The target is the GspH domain-containing protein of the general secretion pathway from a Planctomycetales bacterium, a family related to the pilin-like subunits of bacterial type II secretion. The chain shown may be only one domain of it.

Target sequence: MITLIGILSSIVIARNGRTLLGNFGAQADCRRLSLDLLRAQRLSITTGENHFIQFPATTGKGITYRLRRRTATGVQNVESRTLGEDVSITASHTVMEFTFEGQALGAYQITLAGNARSWQMNVVPITGAMQVTEL

The site is a patch of β-strands with loops at its edge. The target's strands supply Phe52, Gln54, Arg66, Arg68, Arg70, Val75, Val95 and Glu97, among others. Its loops add Pro56, Ala72, Thr73, Gly74, His93, Thr94 and Leu105. The surface is therefore mixed: three arginines, one acid, and greasy or polar spots between them.

The binder is a nanobody, numbered sequentially along its chain.

Starting binder sequence: EVQLVESGGGLVQAGGSLGLSCSASGLTVSTADNGWYRQAPGKQREFVARILSDGGTYYADTVKGRFTISRDNAKNTVYLQMNSLKPEDTAVYYCSSLLPSFGDYWGQGTLVTVSS

Predicted starting complex, target first:
Amino acid sequence: MITLIGILSSIVIARNGRTLLGNFGAQADCRRLSLDLLRAQRLSITTGENHFIQFPATTGKGITYRLRRRTATGVQNVESRTLGEDVSITASHTVMEFTFEGQALGAYQITLAGNARSWQMNVVPITGAMQVTEL
Amino acid sequence: EVQLVESGGGLVQAGGSLGLSCSASGLTVSTADNGWYRQAPGKQREFVARILSDGGTYYADTVKGRFTISRDNAKNTVYLQMNSLKPEDTAVYYCSSLLPSFGDYWGQGTLVTVSS
């Protein structure tokens, strides 16, 4: 009986720690995805073939996205990454593509959310820079 | 099973027009990234036009202003309207679809011949 209060306190501490780690996971995933978008742009320029980030849906949690290359004969996978299991995404597009000139084919916006905190990313087409704002 | 079937190819005189269709089954064109490619005899396949899931369009420089890509989501069909055709547009035209599930699918092609 004496340890019952200790057990309940440990459960509360574990939940708070998991919430904090979930928010760190979303921030880390935001940084990783911005670097993958930059890499897609740079690979488009260096190889002369369009590259893109593809999401399986515009919304989801713990999803896998892929960096891919368009060739004349089909699409090749370059990299696959999985968001943290507690990380939610809302993306403006399922395909975020860069040309061999380094230009984006659209204006792109992505929101990544942890348990209590969210980050929004906007892609600047010409530079490929990721502008990140906490919401 | 995913299947893409092109139609509308044929013989046309230079300066003429031709409309191609790509009927899809086993996928939904409104959620896909759809495109047209072409391959002339003895040449590599080249990009012609693309329509993104959000409706945005992109064209090769050699066809801008002459070709228009579109889709009809109710008919699950992608179109390529080709105007002001030139003999160098002679090729087998292929439609393609890139799905959100990462599937990359191609049709069998339709021959377009432009005579002078």

In the starting model, the binder's Asp33 (CDR1) formed a salt bridge with the target's Arg70, and its Arg50 (CDR2) formed one with Glu97. Binder Asp54 hydrogen-bonded to His93. In CDR3, Leu98 lay against Phe52 and Gln54, Pro100 against Pro56, and Phe102 against Gln54, Pro56 and Arg66. Structures and binding changes alike are a model's predictions; nothing here was measured.

### Design 1: R50S and S53N

This design carried two CDR2 mutations, R50S and S53N, and its predicted binding was weaker than that of the parent sequence, here the starting design. Arg50 had reached both Glu97 and Arg70 on the target, while Ser53 only grazed Thr94. The model found no reliable placement for the variant, so its new contacts cannot be read. Serine is short and uncharged, so losing the salt bridge to Glu97 may have contributed, but the two mutations were not separated. The parent stayed as it was.

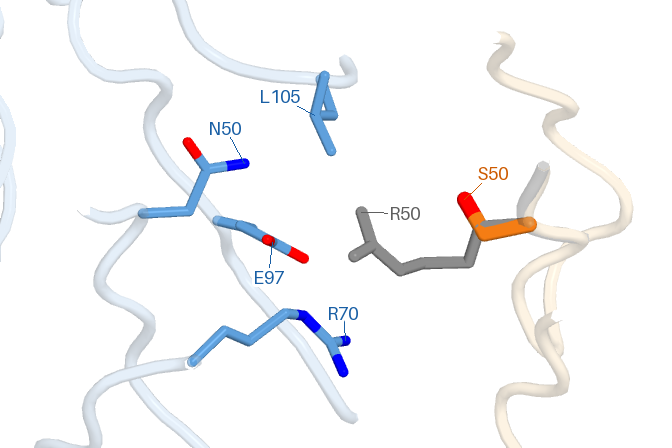
R50S laid onto the earlier design's pose, with target residues Asn50, Arg70, Glu97 and Leu105; the old side chain is gray, the new one orange and the target blue. Throughout, dashed lines are the polar contacts of just the one model drawn; a bond that most other predictions lack is treated as absent in the text.

### Design 2: D104E

The single mutation D104E, in CDR3, gave weaker predicted binding than the parent sequence. Asp104 had hydrogen-bonded through its side chain to the backbone of the target's Val75 and lain against that residue. Glutamate keeps the charge but is longer, and the extra length may not have suited this spot. With no trustworthy pose for the variant, that remains an inference. The parent was unchanged.

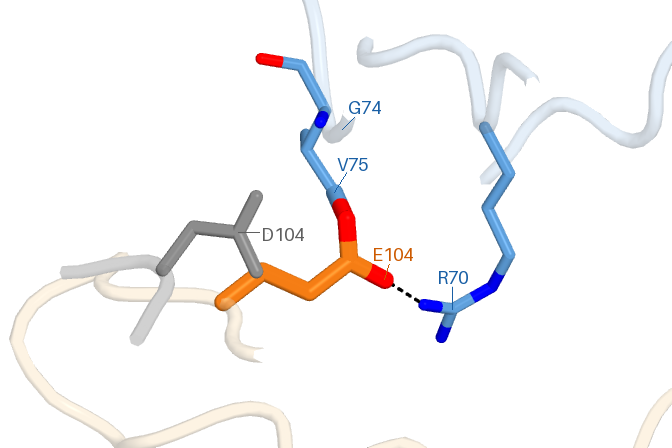
D104E, with target residues Arg70, Gly74 and Val75.

### Design 3: D33E, S53V and L99A

Three mutations came together, D33E in CDR1, S53V in CDR2 and L99A in CDR3, and predicted binding was far stronger than the parent's. The mutated positions themselves changed little. Glu33 kept the salt bridge to the target's Arg70, Val53 still only brushed Thr94, and residue 99 kept its backbone hydrogen bond to Gln54, which does not depend on the leucine side chain. New contacts appeared elsewhere: binder Tyr37 on Ala72, Asp104 on Gly74 and Trp106 on Thr73. These do not clearly account for so large a gain, nor do they show which mutation mattered. All three were carried forward in the new parent sequence.

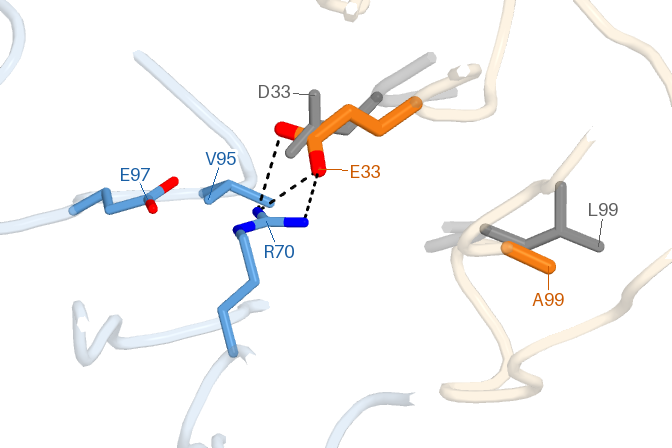
D33E and L99A, with target residues Arg70, Val95 and Glu97.

### Design 4: E33H and L98I

E33H and L98I were combined, and predicted binding fell far below the parent's. Glu33 had been paired with the target's Arg70, and Leu98 had covered Phe52 and Gln54. Histidine lacks glutamate's negative charge, which plausibly cost the pairing with arginine. No dependable pose emerged, however, and the share owed to L98I is unknown. The parent stayed in place.

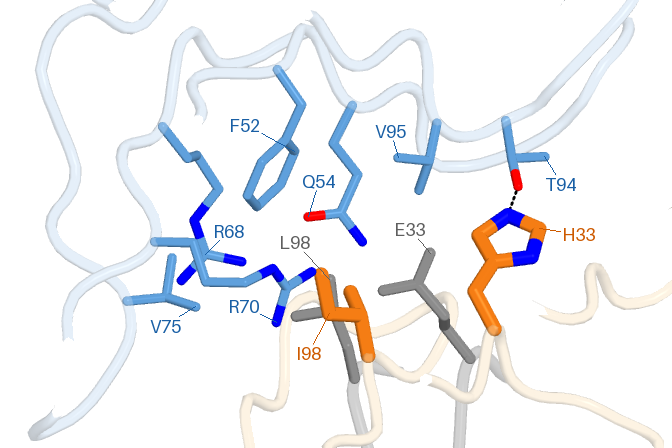
L98I and E33H, with target residues Phe52, Gln54, Arg68, Arg70, Val75, Thr94 and Val95.

### Design 5: P100T and F102Q

Here two CDR3 residues changed, P100T and F102Q, and the design was predicted to bind far more weakly than the parent sequence. Phe102 had lain against the target's Gln54, Pro56 and Arg66, with a backbone hydrogen bond to Arg68; Gln102 had no lasting contact. The binder shifted on the target, and Leu98 lost Phe52 and Gln54. A new salt bridge from Asp104 to Arg68 did not make up for this. Replacing a large aromatic with a polar side chain probably weakened the greasy contact, though P100T may also have played a part. Neither mutation was kept.

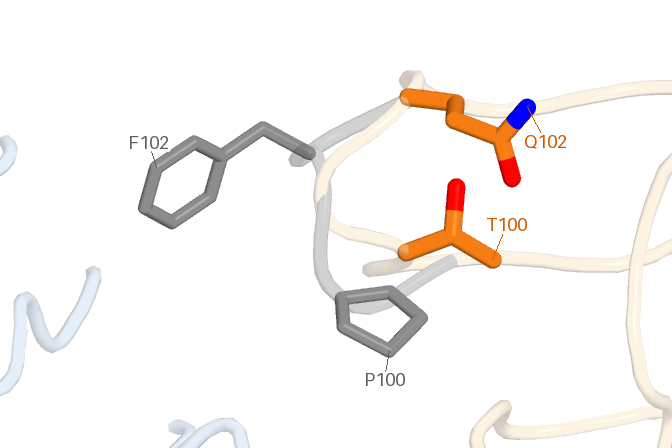
F102Q and P100T, with the old binder laid onto the new pose; no target residue is close enough to be drawn.

### Design 6: L52Y

L52Y, a lone mutation in CDR2, made predicted binding stronger than the parent's. Leu52 had made no steady contact with the target. Tyr52 lay against Val95 and hydrogen-bonded to Glu97, while a few contacts made by Tyr37, Tyr58 and Asp104 disappeared. Tyrosine offers both an aromatic ring and a polar hydroxyl, which plausibly suits a valine beside an acid. Tyr52 joined the parent sequence.

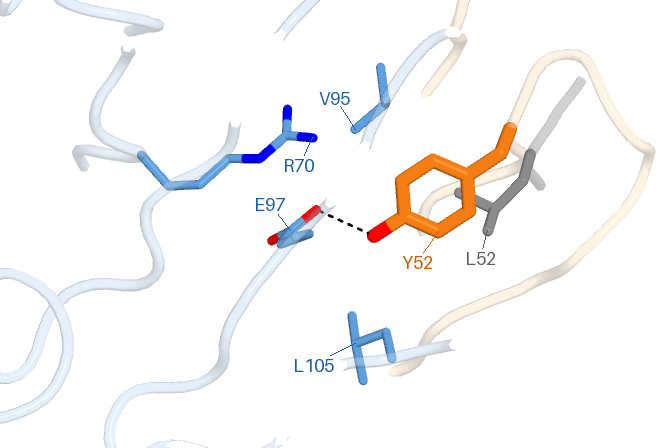
L52Y, with target residues Arg70, Val95, Glu97 and Leu105.

### Design 7: E33W, Y52V and P100W

This design combined E33W, Y52V and P100W, and its predicted binding was far weaker than the parent's. The mutations removed the acid facing the target's Arg70, the tyrosine that had bonded to Glu97, and the proline resting on Pro56. Valine cannot form tyrosine's side-chain hydrogen bond, and tryptophan carries no charge to pair with arginine, so both losses may have counted. The variant had no reliable pose, and the effects cannot be divided. The parent was retained.

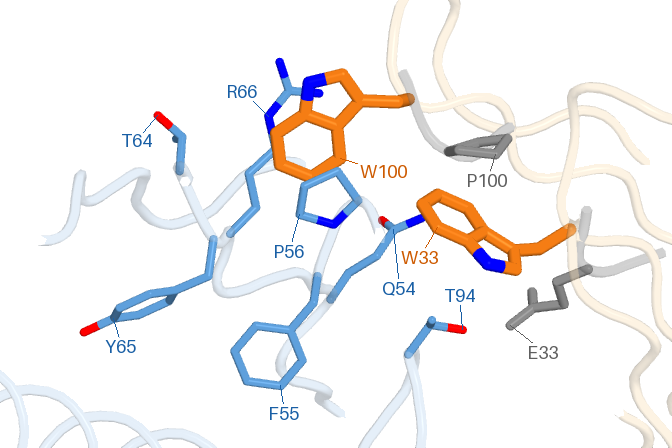
P100W and E33W, with target residues Gln54, Phe55, Pro56, Thr64, Tyr65, Arg66 and Thr94.

### Design 8: R50K and P100I

R50K was paired with P100I, and predicted binding dropped far below that of the parent sequence. Arg50 had bridged to the target's Glu97 and lain along Arg70; Pro100 had covered Pro56. Lysine keeps the positive charge, so charge alone does not explain the result. The model could not place this variant with confidence, and either mutation could be responsible. Both were dropped.

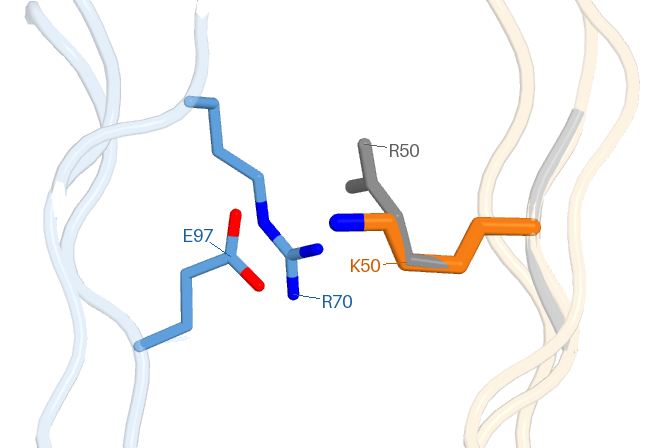
R50K laid onto the earlier design's pose, with target residues Arg70 and Glu97.

### Design 9: E33W, D54S and F102Q

The mutations were E33W, D54S and F102Q, one in each CDR, and the result was far weaker predicted binding than the parent's. They replaced the partner of the target's Arg70, the residue bonded to His93, and the aromatic ring over Gln54, Pro56, Thr64 and Arg66. Losing an acid and a large ring together could plausibly be costly, but without a settled pose the three cannot be ranked. The parent sequence did not change.

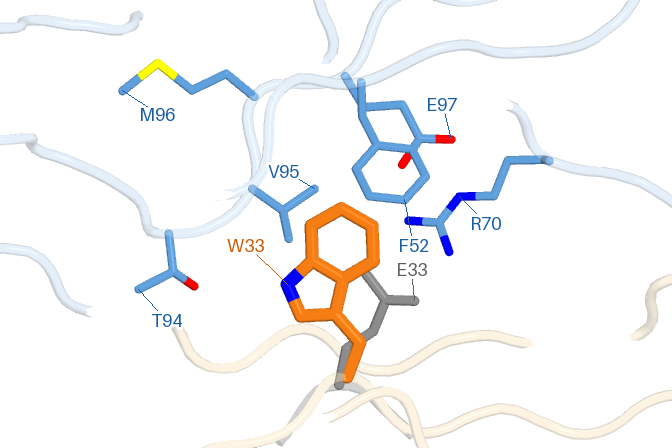
E33W laid onto the earlier design's pose, with target residues Phe52, Arg70, Thr94, Val95, Met96 and Glu97.

### Design 10: D54S and L98I

With D54S and L98I together, predicted binding was far weaker than the parent's. Ser54 merely skimmed the target's His93, where Asp54 had hydrogen-bonded. Ile98 kept Val75 but lost Phe52 and Gln54. Nearby, Phe102 lost its backbone bond to Arg68, and Asp104 exchanged its bond to the Val75 backbone for a salt bridge with Arg68. Serine's shorter side chain may explain the lost reach to His93, but the overall drop belongs to the pair. The parent stood.

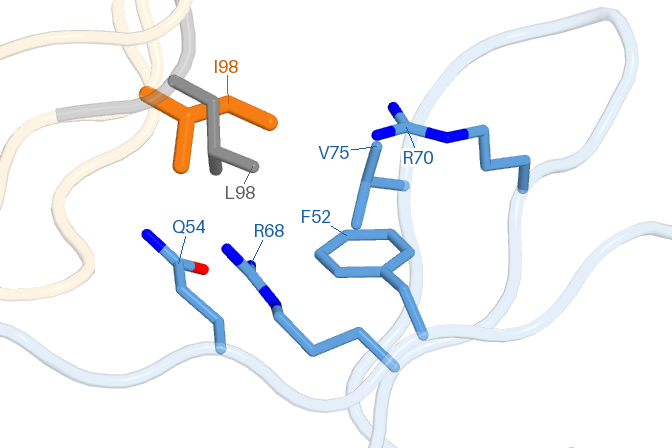
L98I, with target residues Phe52, Gln54, Arg68, Arg70 and Val75.

### Design 11: E33F and P100K

E33F and P100K were tried together, and predicted binding was again far weaker than that of the parent sequence. Phenylalanine cannot replace glutamate's salt bridge to the target's Arg70, and lysine puts a charge where proline had rested on Pro56. Either change might have hurt, but the model gave no firm pose to show how. Neither was carried forward.

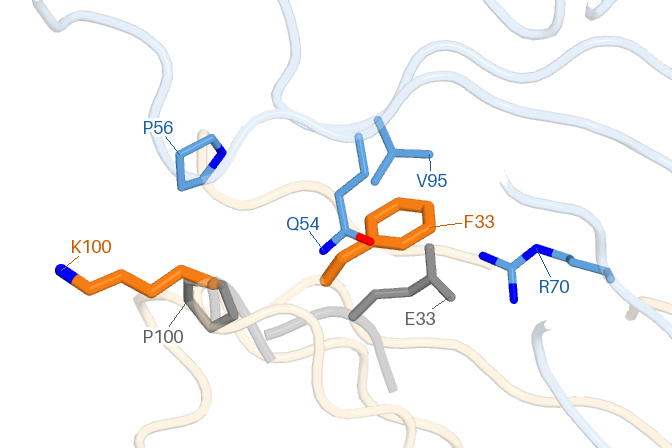
E33F and P100K, with target residues Gln54, Pro56, Arg70 and Val95.

### Design 12: R50Y

R50Y was made alone, and predicted binding was far weaker than the parent's. Tyr50 still lay against the target's Arg70 and hydrogen-bonded to it, but the salt bridge to Glu97 was gone. Glu33 gained contact with Val95, and Tyr58 a hydrogen bond to Asn50, without rescuing the prediction. The likeliest reason is that neutral tyrosine cannot balance Glu97's charge. Arg50 remained in the parent.

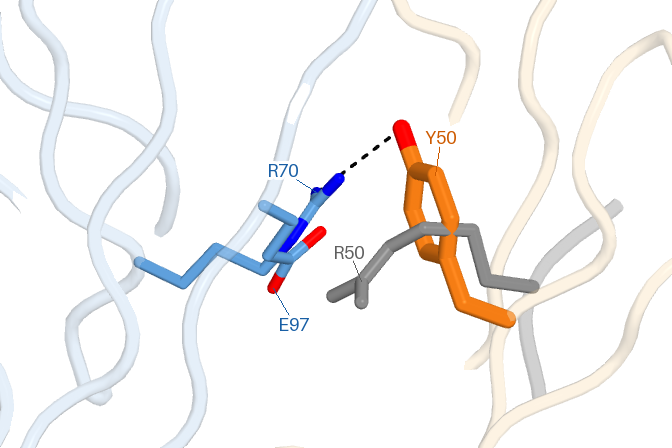
R50Y, with target residues Arg70 and Glu97.

### Design 13: A99H

The single mutation A99H left predicted binding weaker than the parent's. His99 gained contact with the target's Pro56 and a side-chain hydrogen bond to its backbone. In exchange, residue 99 lost its backbone bond to Gln54, Leu98 lost Phe52 and Gln54, and Phe102 lost Gln54. The bulkier side chain may have disturbed its CDR3 neighbours. Ala99 was kept.

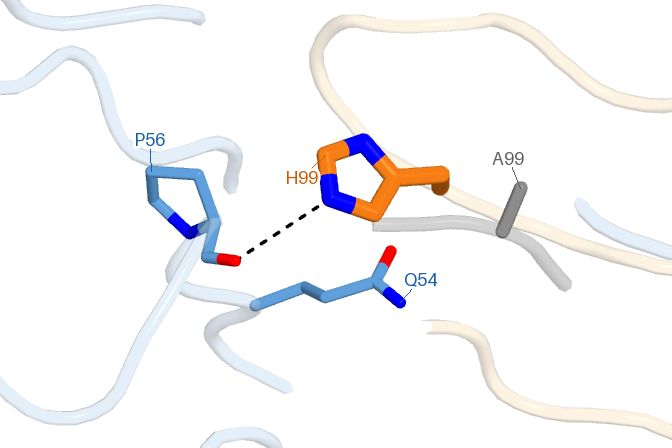
A99H, with target residues Gln54 and Pro56.

### Design 14: D54Q and G103D

D54Q in CDR2 and G103D in CDR3 were introduced together, and predicted binding was stronger than the parent's. Gln54 stayed against the target's His93 and exchanged the old hydrogen bond for one to the backbone of Thr94. Asp103, like Gly103 before it, made no steady contact. Glutamine's longer polar side chain may have helped it reach Thr94, but a contribution from G103D cannot be excluded. Both entered the parent sequence.

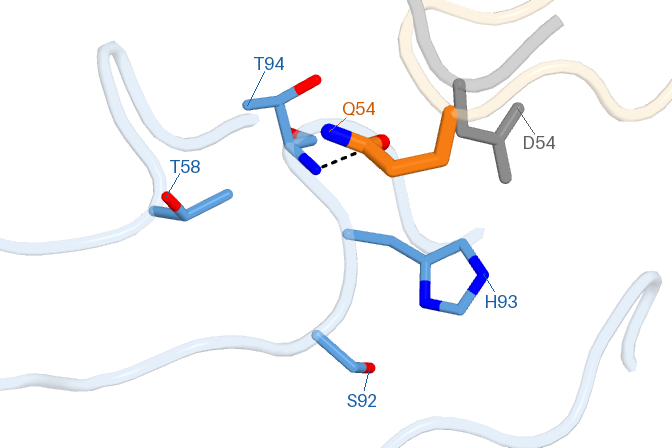
D54Q, with target residues Thr58, Ser92, His93 and Thr94.

### Design 15: F102L

F102L, on its own, gave weaker predicted binding than the parent sequence. Leu102 touched the target's Arg66 and Arg68 but lost Gln54, Pro56 and the backbone bond to Arg68. Leu98 and Ala99 also lost their contacts with Gln54. Leucine is smaller and has no aromatic ring, so it probably covered this surface less well. Phe102 stayed.

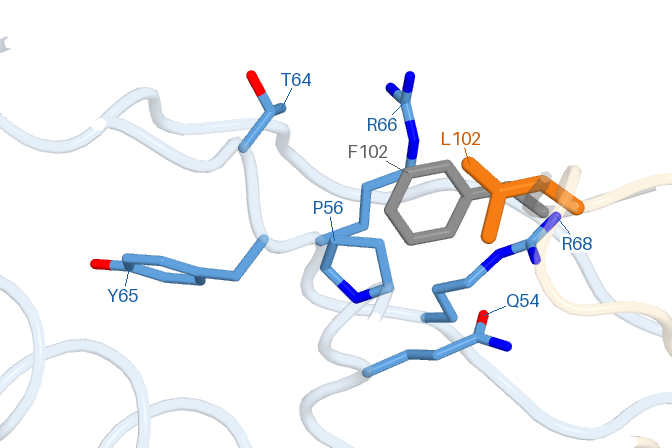
F102L, with target residues Gln54, Pro56, Thr64, Tyr65, Arg66 and Arg68.

### The final design

The best design was the parent left by design 14, with D33E, L52Y, S53V, D54Q, L99A and G103D relative to the start. Its predicted binding was far stronger than the starting design's, and the model was confident in its interface.

Final binder sequence: EVQLVESGGGLVQAGGSLGLSCSASGLTVSTAENGWYRQAPGKQREFVARIYVQGGTYYADTVKGRFTISRDNAKNTVYLQMNSLKPEDTAVYYCSSLAPSFDDYWGQGTLVTVSS

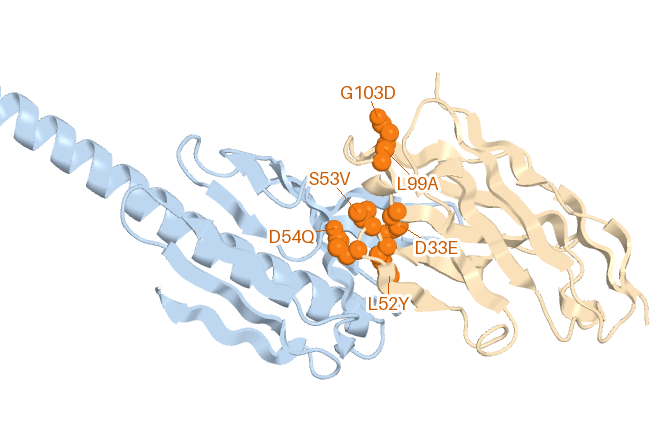
The whole final complex, with the target pale blue, the binder pale orange and the side chains that differ from the start as orange spheres.

### What this target wants from a binder

The predictions favor opposite charges in the centre: an acid at binder position 33 facing the target's Arg70, and arginine at 50 facing Glu97. The case for Arg50 is firmer, because R50Y failed alone in the model; every neutral replacement of Glu33 came with other mutations. Lysine at 50 was tried only alongside P100I, so it remains unresolved.

At position 52, tyrosine is favored for combining an aromatic face for Val95 with a hydrogen bond to Glu97. At 54, a polar side chain long enough to engage His93 or Thr94 looks useful, though glutamine's benefit was never separated from G103D.

CDR3 calls for a greasy, well-fitted surface. Phe102 is best left aromatic, since even leucine was predicted to be weaker. Small Ala99 is preferred over histidine, and Asp104 over the longer glutamate, although that last comparison was made only in the starting design. Leu98 and Pro100 are prudent to keep, but their replacements were always tested in company, so the evidence is suggestive only.

The changes to avoid are those that strip the charge from Arg50 or shrink the ring at 102. It is also wise not to bundle replacements at several contact positions, because a failure then teaches little about any one of them.